Nanobody replacements against a cyanobacterial response regulator

The target is a response regulator from Cyanophyceae, possibly a single domain of it: MITVLVIEDNLDFQKVLVTWLYLENFFVLTAENGAVGLQMIRTEQPDMVLCDLHMPILNGMSLLKLIRQEPKIASTFFFIMTAGCEDAAYQEAQRYRVDGWIDKSRIWERIPEIIAGRFR

The starting binder is a nanobody, numbered sequentially along its chain: EVQLVESGGGVVQPGGSLRLSCAASGSISSDNVRAWYRQAPGKQRELVALIVVTGTSYSADSVKGRFTISRVNAKDTVYLQMNSLRPEDTALYYCYMLEFLRGGLRDYWGQGTLVTVSS

Structure prediction before any mutation:
């Protein structure tokens, strides 16, 4: 069973995404900010991380950078979700080898494509 | 034990409207998501719409602009208003609930209510 960690501070959107992933037979973990998310990545080693770009405490870009610097979790399959166009942030994420950059309006098409390409 | 009961299905002509309702009974956590799924003959079950307890909602592209999900938390009831119905909307419609509990997630399915759109 594939384990997905959703890191999202908007709890309504988090629940929408959790519900959808749950019905697609994923095991779903949640974190409300990047600091909780980082700890869960360390302890749970999820198969995939979907992380919002903009969050309080520890944002998605900062989390990506921290993960890539920590050898045990540096290869974490990590995706950043965003609501808008963020060209500078996208370029920075590529430097830290983000596994993907997802427009939240297209997440329902994008997640199945990603899973089929890697896990199925 | 929680039970979900759908009602409001039936036969309607193309362009018509129906309103589905789903009442939940039993002891229900205040933190839950309500949804409608449908399954047409020979097809896989698909998500139609969902709504969180605060009223934030999502609808599938195939029904966007025609179907509206709503909920009345005091009645533990969710509704699906279906307008501008088409023959391809013919399906068994299932009510669904996902509870967010301290110990994890728990889901429930209704038995389904049939919607037939035909001339």
């Amino acid at each position: 069973m594939i384990t997905v960690l959703v890191i999202e501070d908007n709890l309504d959107f988090q629940k929408v995404l959790v519900t959808w992933l749950y019905l697609e037979n994923f095991f779903v973990l949640t974190a409300e900010n990047g600091a909780v998310g980082l700890q869960m990545i360390r302890t749970e080693q999820p198969d995939m991380v979907l992380c919002d770009l903009h969050m309080p405490i520890l944002n998605g870009m900062s989390l990506l950078k921290l993960i890539r610097q920590e050898p045990k979790i540096a290869s974490t399959f990590f995706f950043i979700m965003t609501a808008g166009c963020e060209d500078a942030a996208y370029q920075e994420a590529q430097r830290y080898r983000v596994d993907g950059w997802i427009d939240k309006s297209r997440i329902w098409e994008r997640i199945p494509e990603i899973i089929a390409g890697r896990f199925r | 034990e929680v039970q979900l009961v759908e009602s409001g299905g039936g036969v309607v002509q193309p362009g018509g409207s129906l309103r589905l309702s789903c009442a939940a009974s039993g002891s229900i956590s205040s933190d839950n998501v309500r949804a409608w799924y449908r399954q047409a003959p020979g097809k896989q079950r698909e998500l139609v719409a969902l709504i969180v307890v605060t009223g934030t909602s999502y609808s599938a592209d195939s029904v966007k602009g025609r179907f509206t999900i709503s909920r009345v938390n005091a009645k533990d009831t969710v509704y699906l208003q279906m307008n501008s119905l088409r023959p391809e909307d013919t399906a068994l419609y299932y009510c669904y609930m996902l509870e967010f509990l301290r110990g994890g997630l728990r889901d429930y399915w209704g038995q389904g209510t049939l919607v037939t759109v035909s001339s």

All structures and effects on binding described here are computed predictions, not measurements.

Q: Does L50F/T54M/L105V/D107G make the starting binder stickier to the target?

A: No, it is predicted to be far less sticky. Originally, binder L50 and T54 in CDR2 touch target V16 and D12, the latter with a hydrogen bond, while L105 and D107 in CDR3 lie against target Y22. This candidate has no reliable modelled placement, so the cause cannot be traced. The starting binder remains the working design.

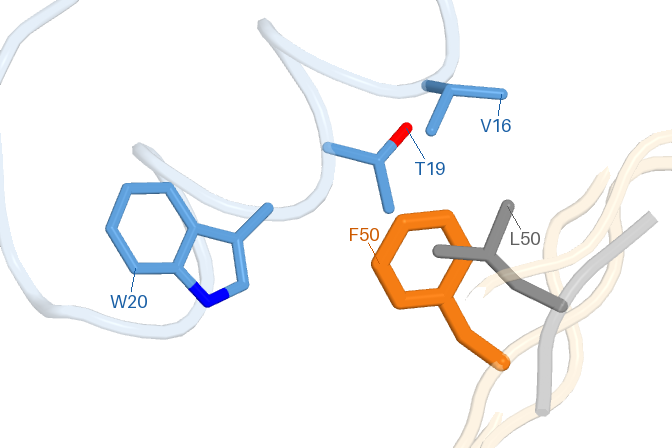
Binder L50F near target V16, T19 and W20, with the old side chain gray, the new one orange and target residues blue. Throughout, dashed lines are the polar contacts of just the one model drawn; the text counts only contacts that most of the models share.

Q: Could L50W/F100L cost the binder some of its grip on the target?

A: Yes, the predicted grip loosens sharply. Binder F100 in CDR3 normally covers target K15 and V18, but this candidate cannot be placed with confidence. Like the previous one, it puts an aromatic ring at binder position 50, which may be too bulky beside target V16. Neither replacement is kept.

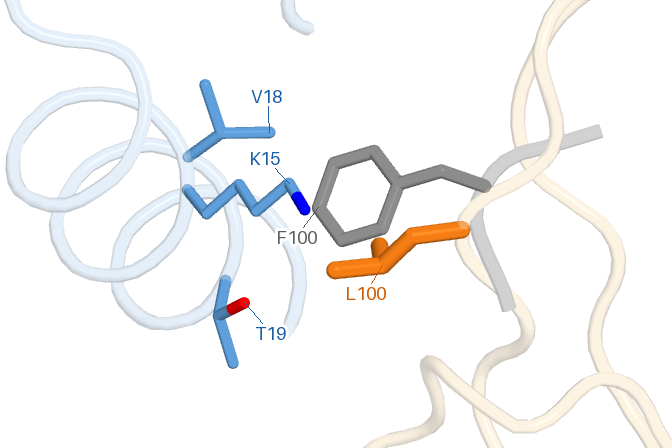
Binder F100L near target K15, V18 and T19.

Q: Will the target be bound less tightly after V52T/D107R?

A: Yes, much less tightly in the prediction. Binder T52 in CDR2 keeps valine's contact with target D12 and adds a hydrogen bond to it. Binder R107 still touches target Y22 and forms hydrogen bonds to its backbone and to target N25. These added contacts do not explain the loss, and the pair is dropped.

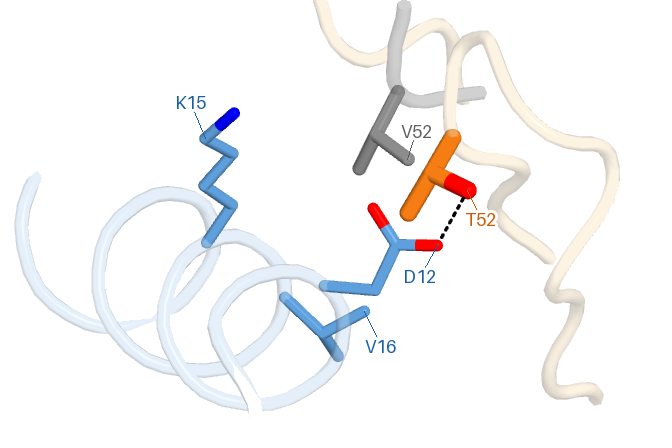
Binder V52T near target D12, K15 and V16.

Q: Does R34M/D107L make this binder stickier to the target?

A: Yes, it is predicted to be stickier. Binder position 34 in CDR1 has no lasting target contact before or after. Binder L107 reaches target Y22 and L23, where aspartate reached only Y22, and a nonpolar side chain plausibly suits this greasy patch. Elsewhere, binder V33 gains target K15, framework Y37 gains a hydrogen bond to target E24, and framework W109 leaves target L23. Both replacements enter the working design.

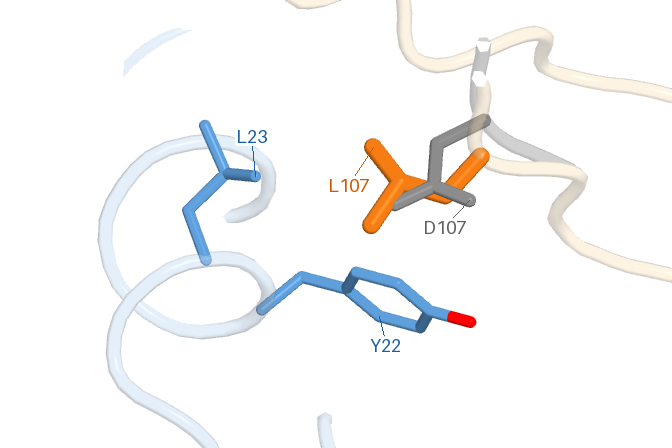
Binder D107L near target Y22 and L23.

Q: Could V33T/V52I/G104R/L107D cost the binder some of its grip?

A: Yes, the modelled grip loosens. Binder T33 keeps target T19 but loses K15, while binder I52 extends from target D12 to K15 and V16. CDR3 position 104 has no stable contact either way. Binder D107 lets go of target Y22 and L23, and binder Y37 loses target L23 and E24 as the framework contacts shift. Giving up the leucine is a likely contributor. The candidate is set aside.

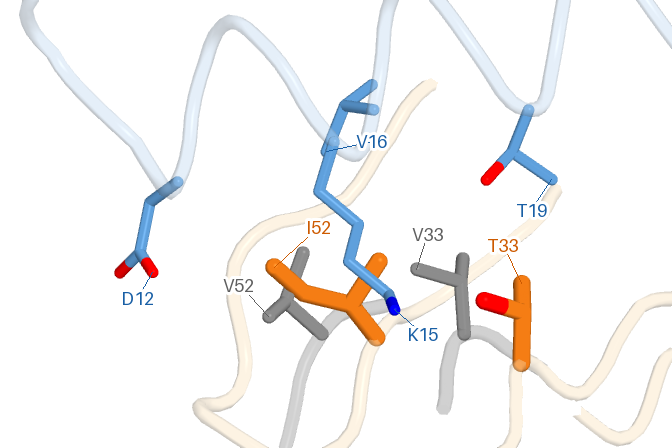
Binder V52I and V33T near target D12, K15, V16 and T19.

Q: Will the target be bound less tightly after L50M/T56H?

A: No, about equally tightly by prediction. Binder M50 spreads beyond target V16 to T19, W20 and W108. Binder H56 in CDR2 keeps threonine's hydrogen bond to target D12 but fits less closely against it. The two effects may cancel, or both may be minor. The working design stands.

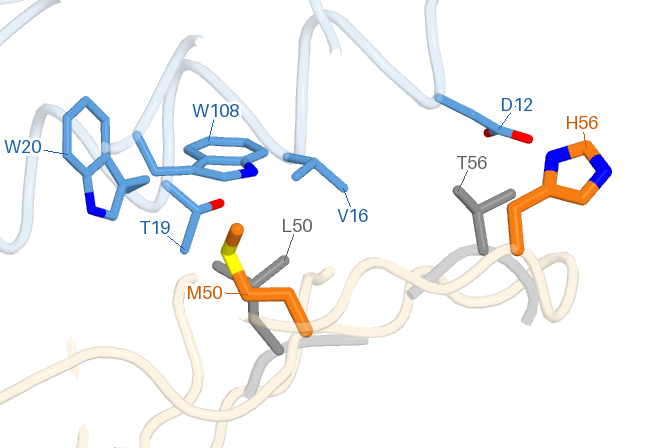
Binder L50M and T56H near target D12, V16, T19, W20 and W108.

Q: Does V33T/L50I make this binder stickier?

A: Yes, it is modelled as stickier. Binder T33 in CDR1 retains valine's contacts with target K15 and T19, and its hydroxyl adds a hydrogen bond to T19. Binder I50 meets target V16, T19 and W20, where leucine met only V16. Both seem to refine the fit without adding bulk, though their shares cannot be separated. Both are carried forward.

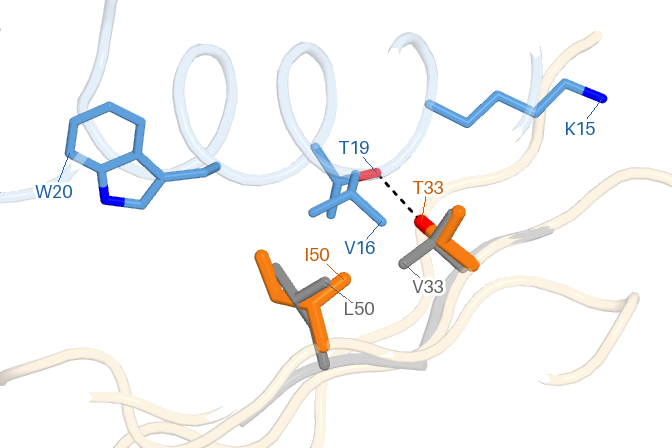
Binder L50I and V33T near target K15, V16, T19 and W20.

Q: Could I50H/V52R/T56R/Y96W cost the binder some of its grip?

A: Yes, the predicted grip loosens greatly. In the working design, the three CDR2 residues cover target D12, K15, V16, T19 and W20, and binder Y96 in CDR3 touches target L23. No dependable complex emerges for the candidate. Larger polar side chains may disturb the close CDR2 fit, but that is conjecture. None is kept.

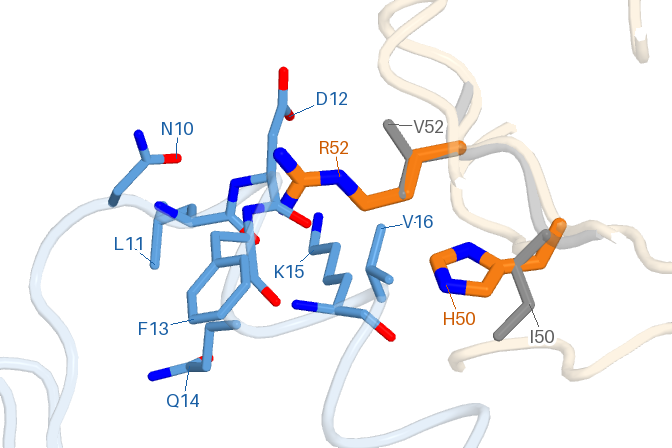
Binder I50H and V52R, laid onto the earlier design's pose, near target D12, K15 and V16.

Q: Will the target be bound less tightly after T56I/Y58R/Y96G/F100W?

A: Yes, far less tightly in the model. Binder I56 touches target D12 without the former hydrogen bond. Binder R58 in CDR2 keeps target W108 and adds V16, and binder W100 retains target K15 and V18. Binder G96 loses target L23, although binder W109 regains it. Removing the ring at 96 could leave a costly gap, and arginine may be a poor substitute at 58. The candidate is dropped.

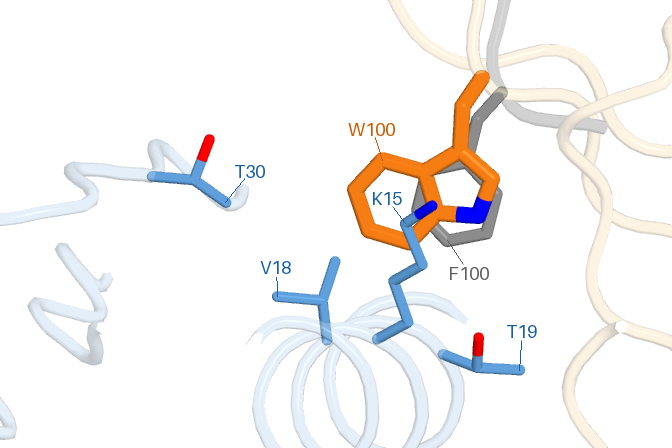
Binder F100W near target K15, V18, T19 and T30.

Q: Does Y58D/L98Y make this binder stickier?

A: No, it is predicted to be much less sticky. Binder Y58 normally rests against target W108, and L98 in CDR3 sits against target T19 and Y22. A charge beside tryptophan or crowding at 98 could be responsible, but the candidate's position is too uncertain to tell. The working design is unchanged.

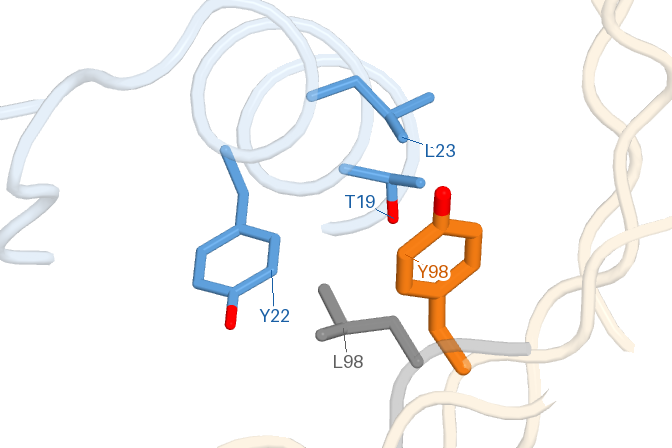
Binder L98Y near target T19, Y22 and L23.

Q: Could T33V/Y58L cost the binder some of its grip?

A: Yes, the computed grip loosens. Binder V33 still touches target K15 and T19 but cannot form the hydrogen bond, and binder I50 also loses T19. Binder L58 keeps target W108 and adds V16. The result fits a useful role for the hydroxyl at 33, although the lost ring at 58 may also count. Neither is adopted.

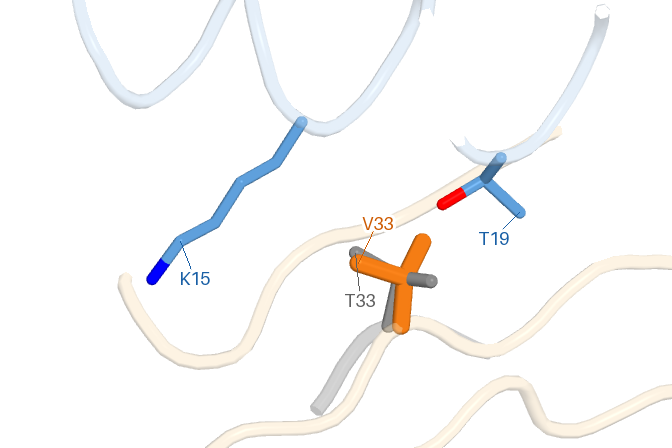
Binder T33V near target K15 and T19.

Q: Will the target be bound less tightly after T56K/L107Y?

A: Yes, much less tightly, as predicted by the model. Binder K56 touches target D12 but loses the hydrogen bond and forms no salt bridge, despite its opposite charge. Binder Y107 keeps target Y22 and loses L23. Binder Y96 and W109 gain target T19 and L23 respectively, but binder Y37 loses its bond to target E24. Leucine may fit this corner better than tyrosine. The pair is discarded.

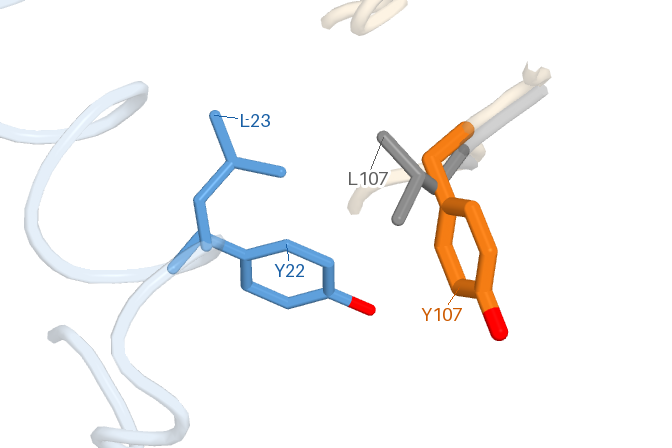
Binder L107Y near target Y22 and L23.

Q: Does D31Y/V52F make this binder stickier?

A: No, the prediction is far less sticky. Tyrosine cannot supply the salt bridge that binder D31 in CDR1 makes with target K15. Phenylalanine may also crowd the space binder V52 occupies beside target D12, K15 and V16. Without a trustworthy modelled complex, both explanations are tentative. Neither replacement stays.

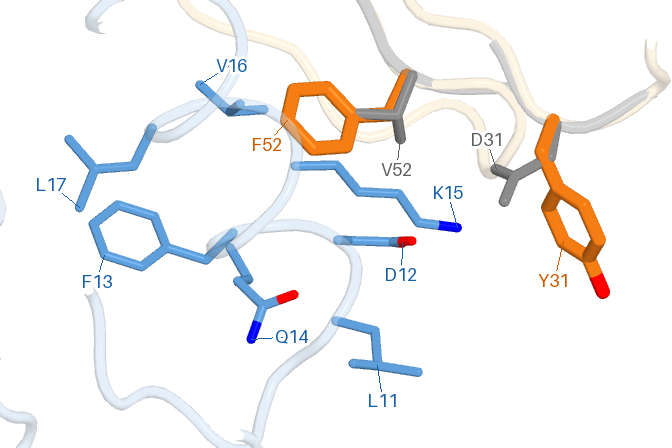
Binder V52F and D31Y, laid onto the earlier design's pose, near target D12, K15 and V16.

Q: Could I50L/L105P cost the binder some of its grip?

A: Yes, the predicted grip loosens. Binder L50 keeps target V16 and W20 but loses T19, while binder P105 still touches target Y22. Isoleucine's branching may suit the site better, though proline could also strain CDR3. The working design stays as it is.

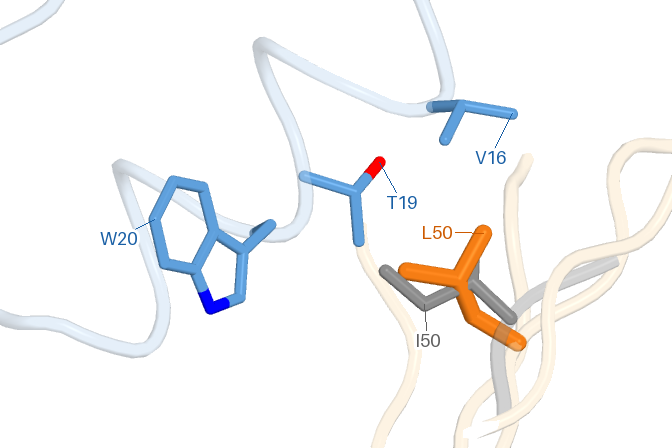
Binder I50L near target V16, T19 and W20.

Q: Will the target be bound less tightly after T56P/Y58H?

A: No, about equally tightly in the model. Binder P56 touches target D12 without a hydrogen bond, and binder T54 sits less snugly against D12. Binder H58 keeps an aromatic ring against target W108. This suggests that the hydrogen bond from 56 is dispensable and a smaller ring can serve at 58. The pair is not taken up.

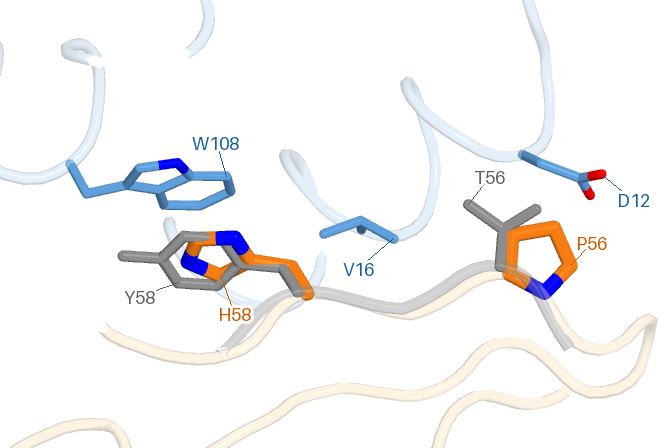
Binder Y58H and T56P near target D12, V16 and W108.

Q: Does D31E/I50A/T56R/L105Y make this binder stickier?

A: No, it is computed to be far less sticky. The original binder residues engage target K15 from 31, V16, T19 and W20 from 50, D12 from 56, and Y22 from 105. Alanine could leave a hollow at 50, but the candidate finds no convincing placement and no single cause can be assigned. All four are left behind.

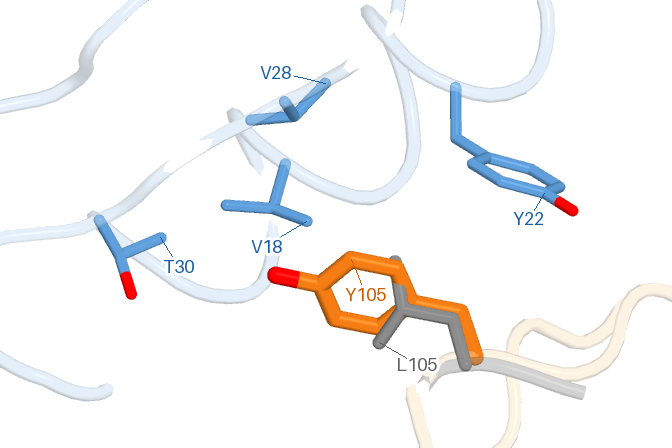
Binder L105Y near target V18, Y22, V28 and T30.

Q: Could T56V/L105I cost the binder some of its grip?

A: No, the predicted grip stays about as before. Binder V56 touches target D12 without the hydrogen bond, again suggesting that this bond matters little. Binder I105 meets target Y22 as leucine did, and binder L98 gains target L23. These similarly sized substitutes appear tolerated, but the working design is retained.

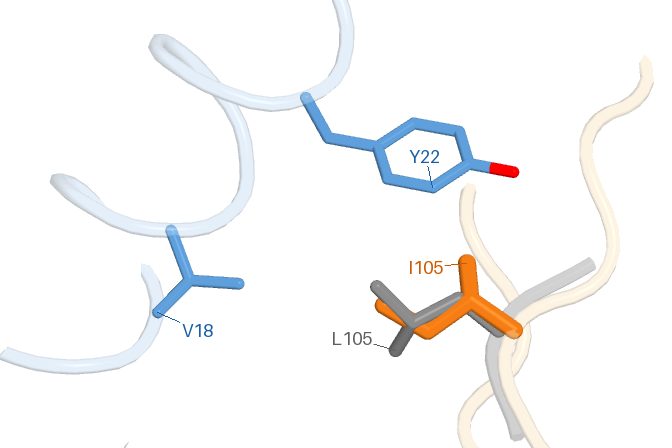
Binder L105I near target V18 and Y22.

Q: Will the target be bound less tightly after T56Y/F100W/G104R/L105F?

A: No, it is predicted to be bound more tightly. Binder Y56 gives up the hydrogen bond to target D12 but now covers D12, F13 and V16, while binder V52 loses D12. Binder F105 adds target V18 to Y22, binder W100 keeps target K15 and V18, and binder R104 has no persistent contact. Broader aromatic coverage of the target's helical surface is a plausible reason, though no replacement is isolated. All four are kept.

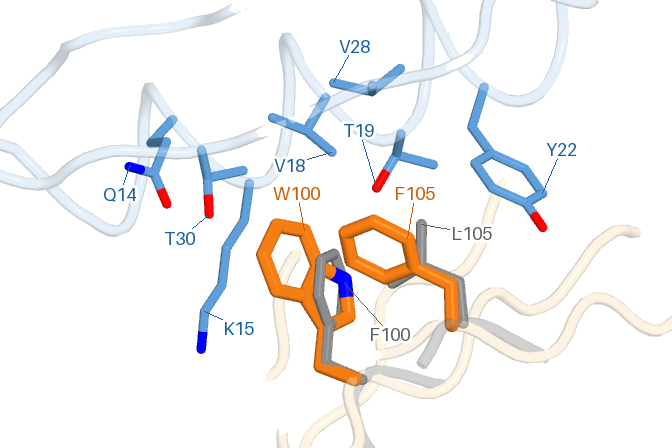
Binder F100W and L105F near target K15, V18, T19 and Y22.

The best design overall carries V33T/R34M/L50I/T56Y/F100W/G104R/L105F/D107L. It has a confidently modelled interface and is predicted to bind far better than the starting nanobody.

Its sequence is: EVQLVESGGGVVQPGGSLRLSCAASGSISSDNTMAWYRQAPGKQRELVAIIVVTGYSYSADSVKGRFTISRVNAKDTVYLQMNSLRPEDTALYYCYMLEWLRGRFRLYWGQGTLVTVSS

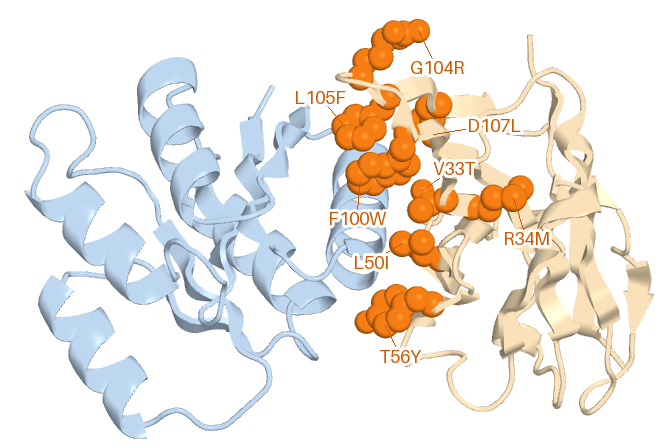
The whole final complex, with the target pale blue, the binder pale orange and side chains that differ from the start as orange spheres.

For this target, the predictions favor close nonpolar coverage of the helical stretch from D12 to E24. They favor binder isoleucine at 50 against target V16, T19 and W20, leucine at 107 against target Y22 and L23, and aromatic rings at 56 and 105 reaching target F13 and V18. The best design also keeps small V52 beside target K15, a ring at 58 beside target W108, and Y96, L98 and W100 along target L23, Y22, T19, V18 and K15.

The favored polar contacts pair binder D31 with target K15, T33 with target T19, T54 with target D12, and Y37 with target E24. Extra hydrogen bonds do not guarantee a predicted gain.

The predictions argue against aromatic rings or alanine at binder position 50, bulky residues at 52, positive charges at 56, charges at 58, and abandoning Y96 or L107. All these replacements come in combinations, so the guidance for any one position remains an inference.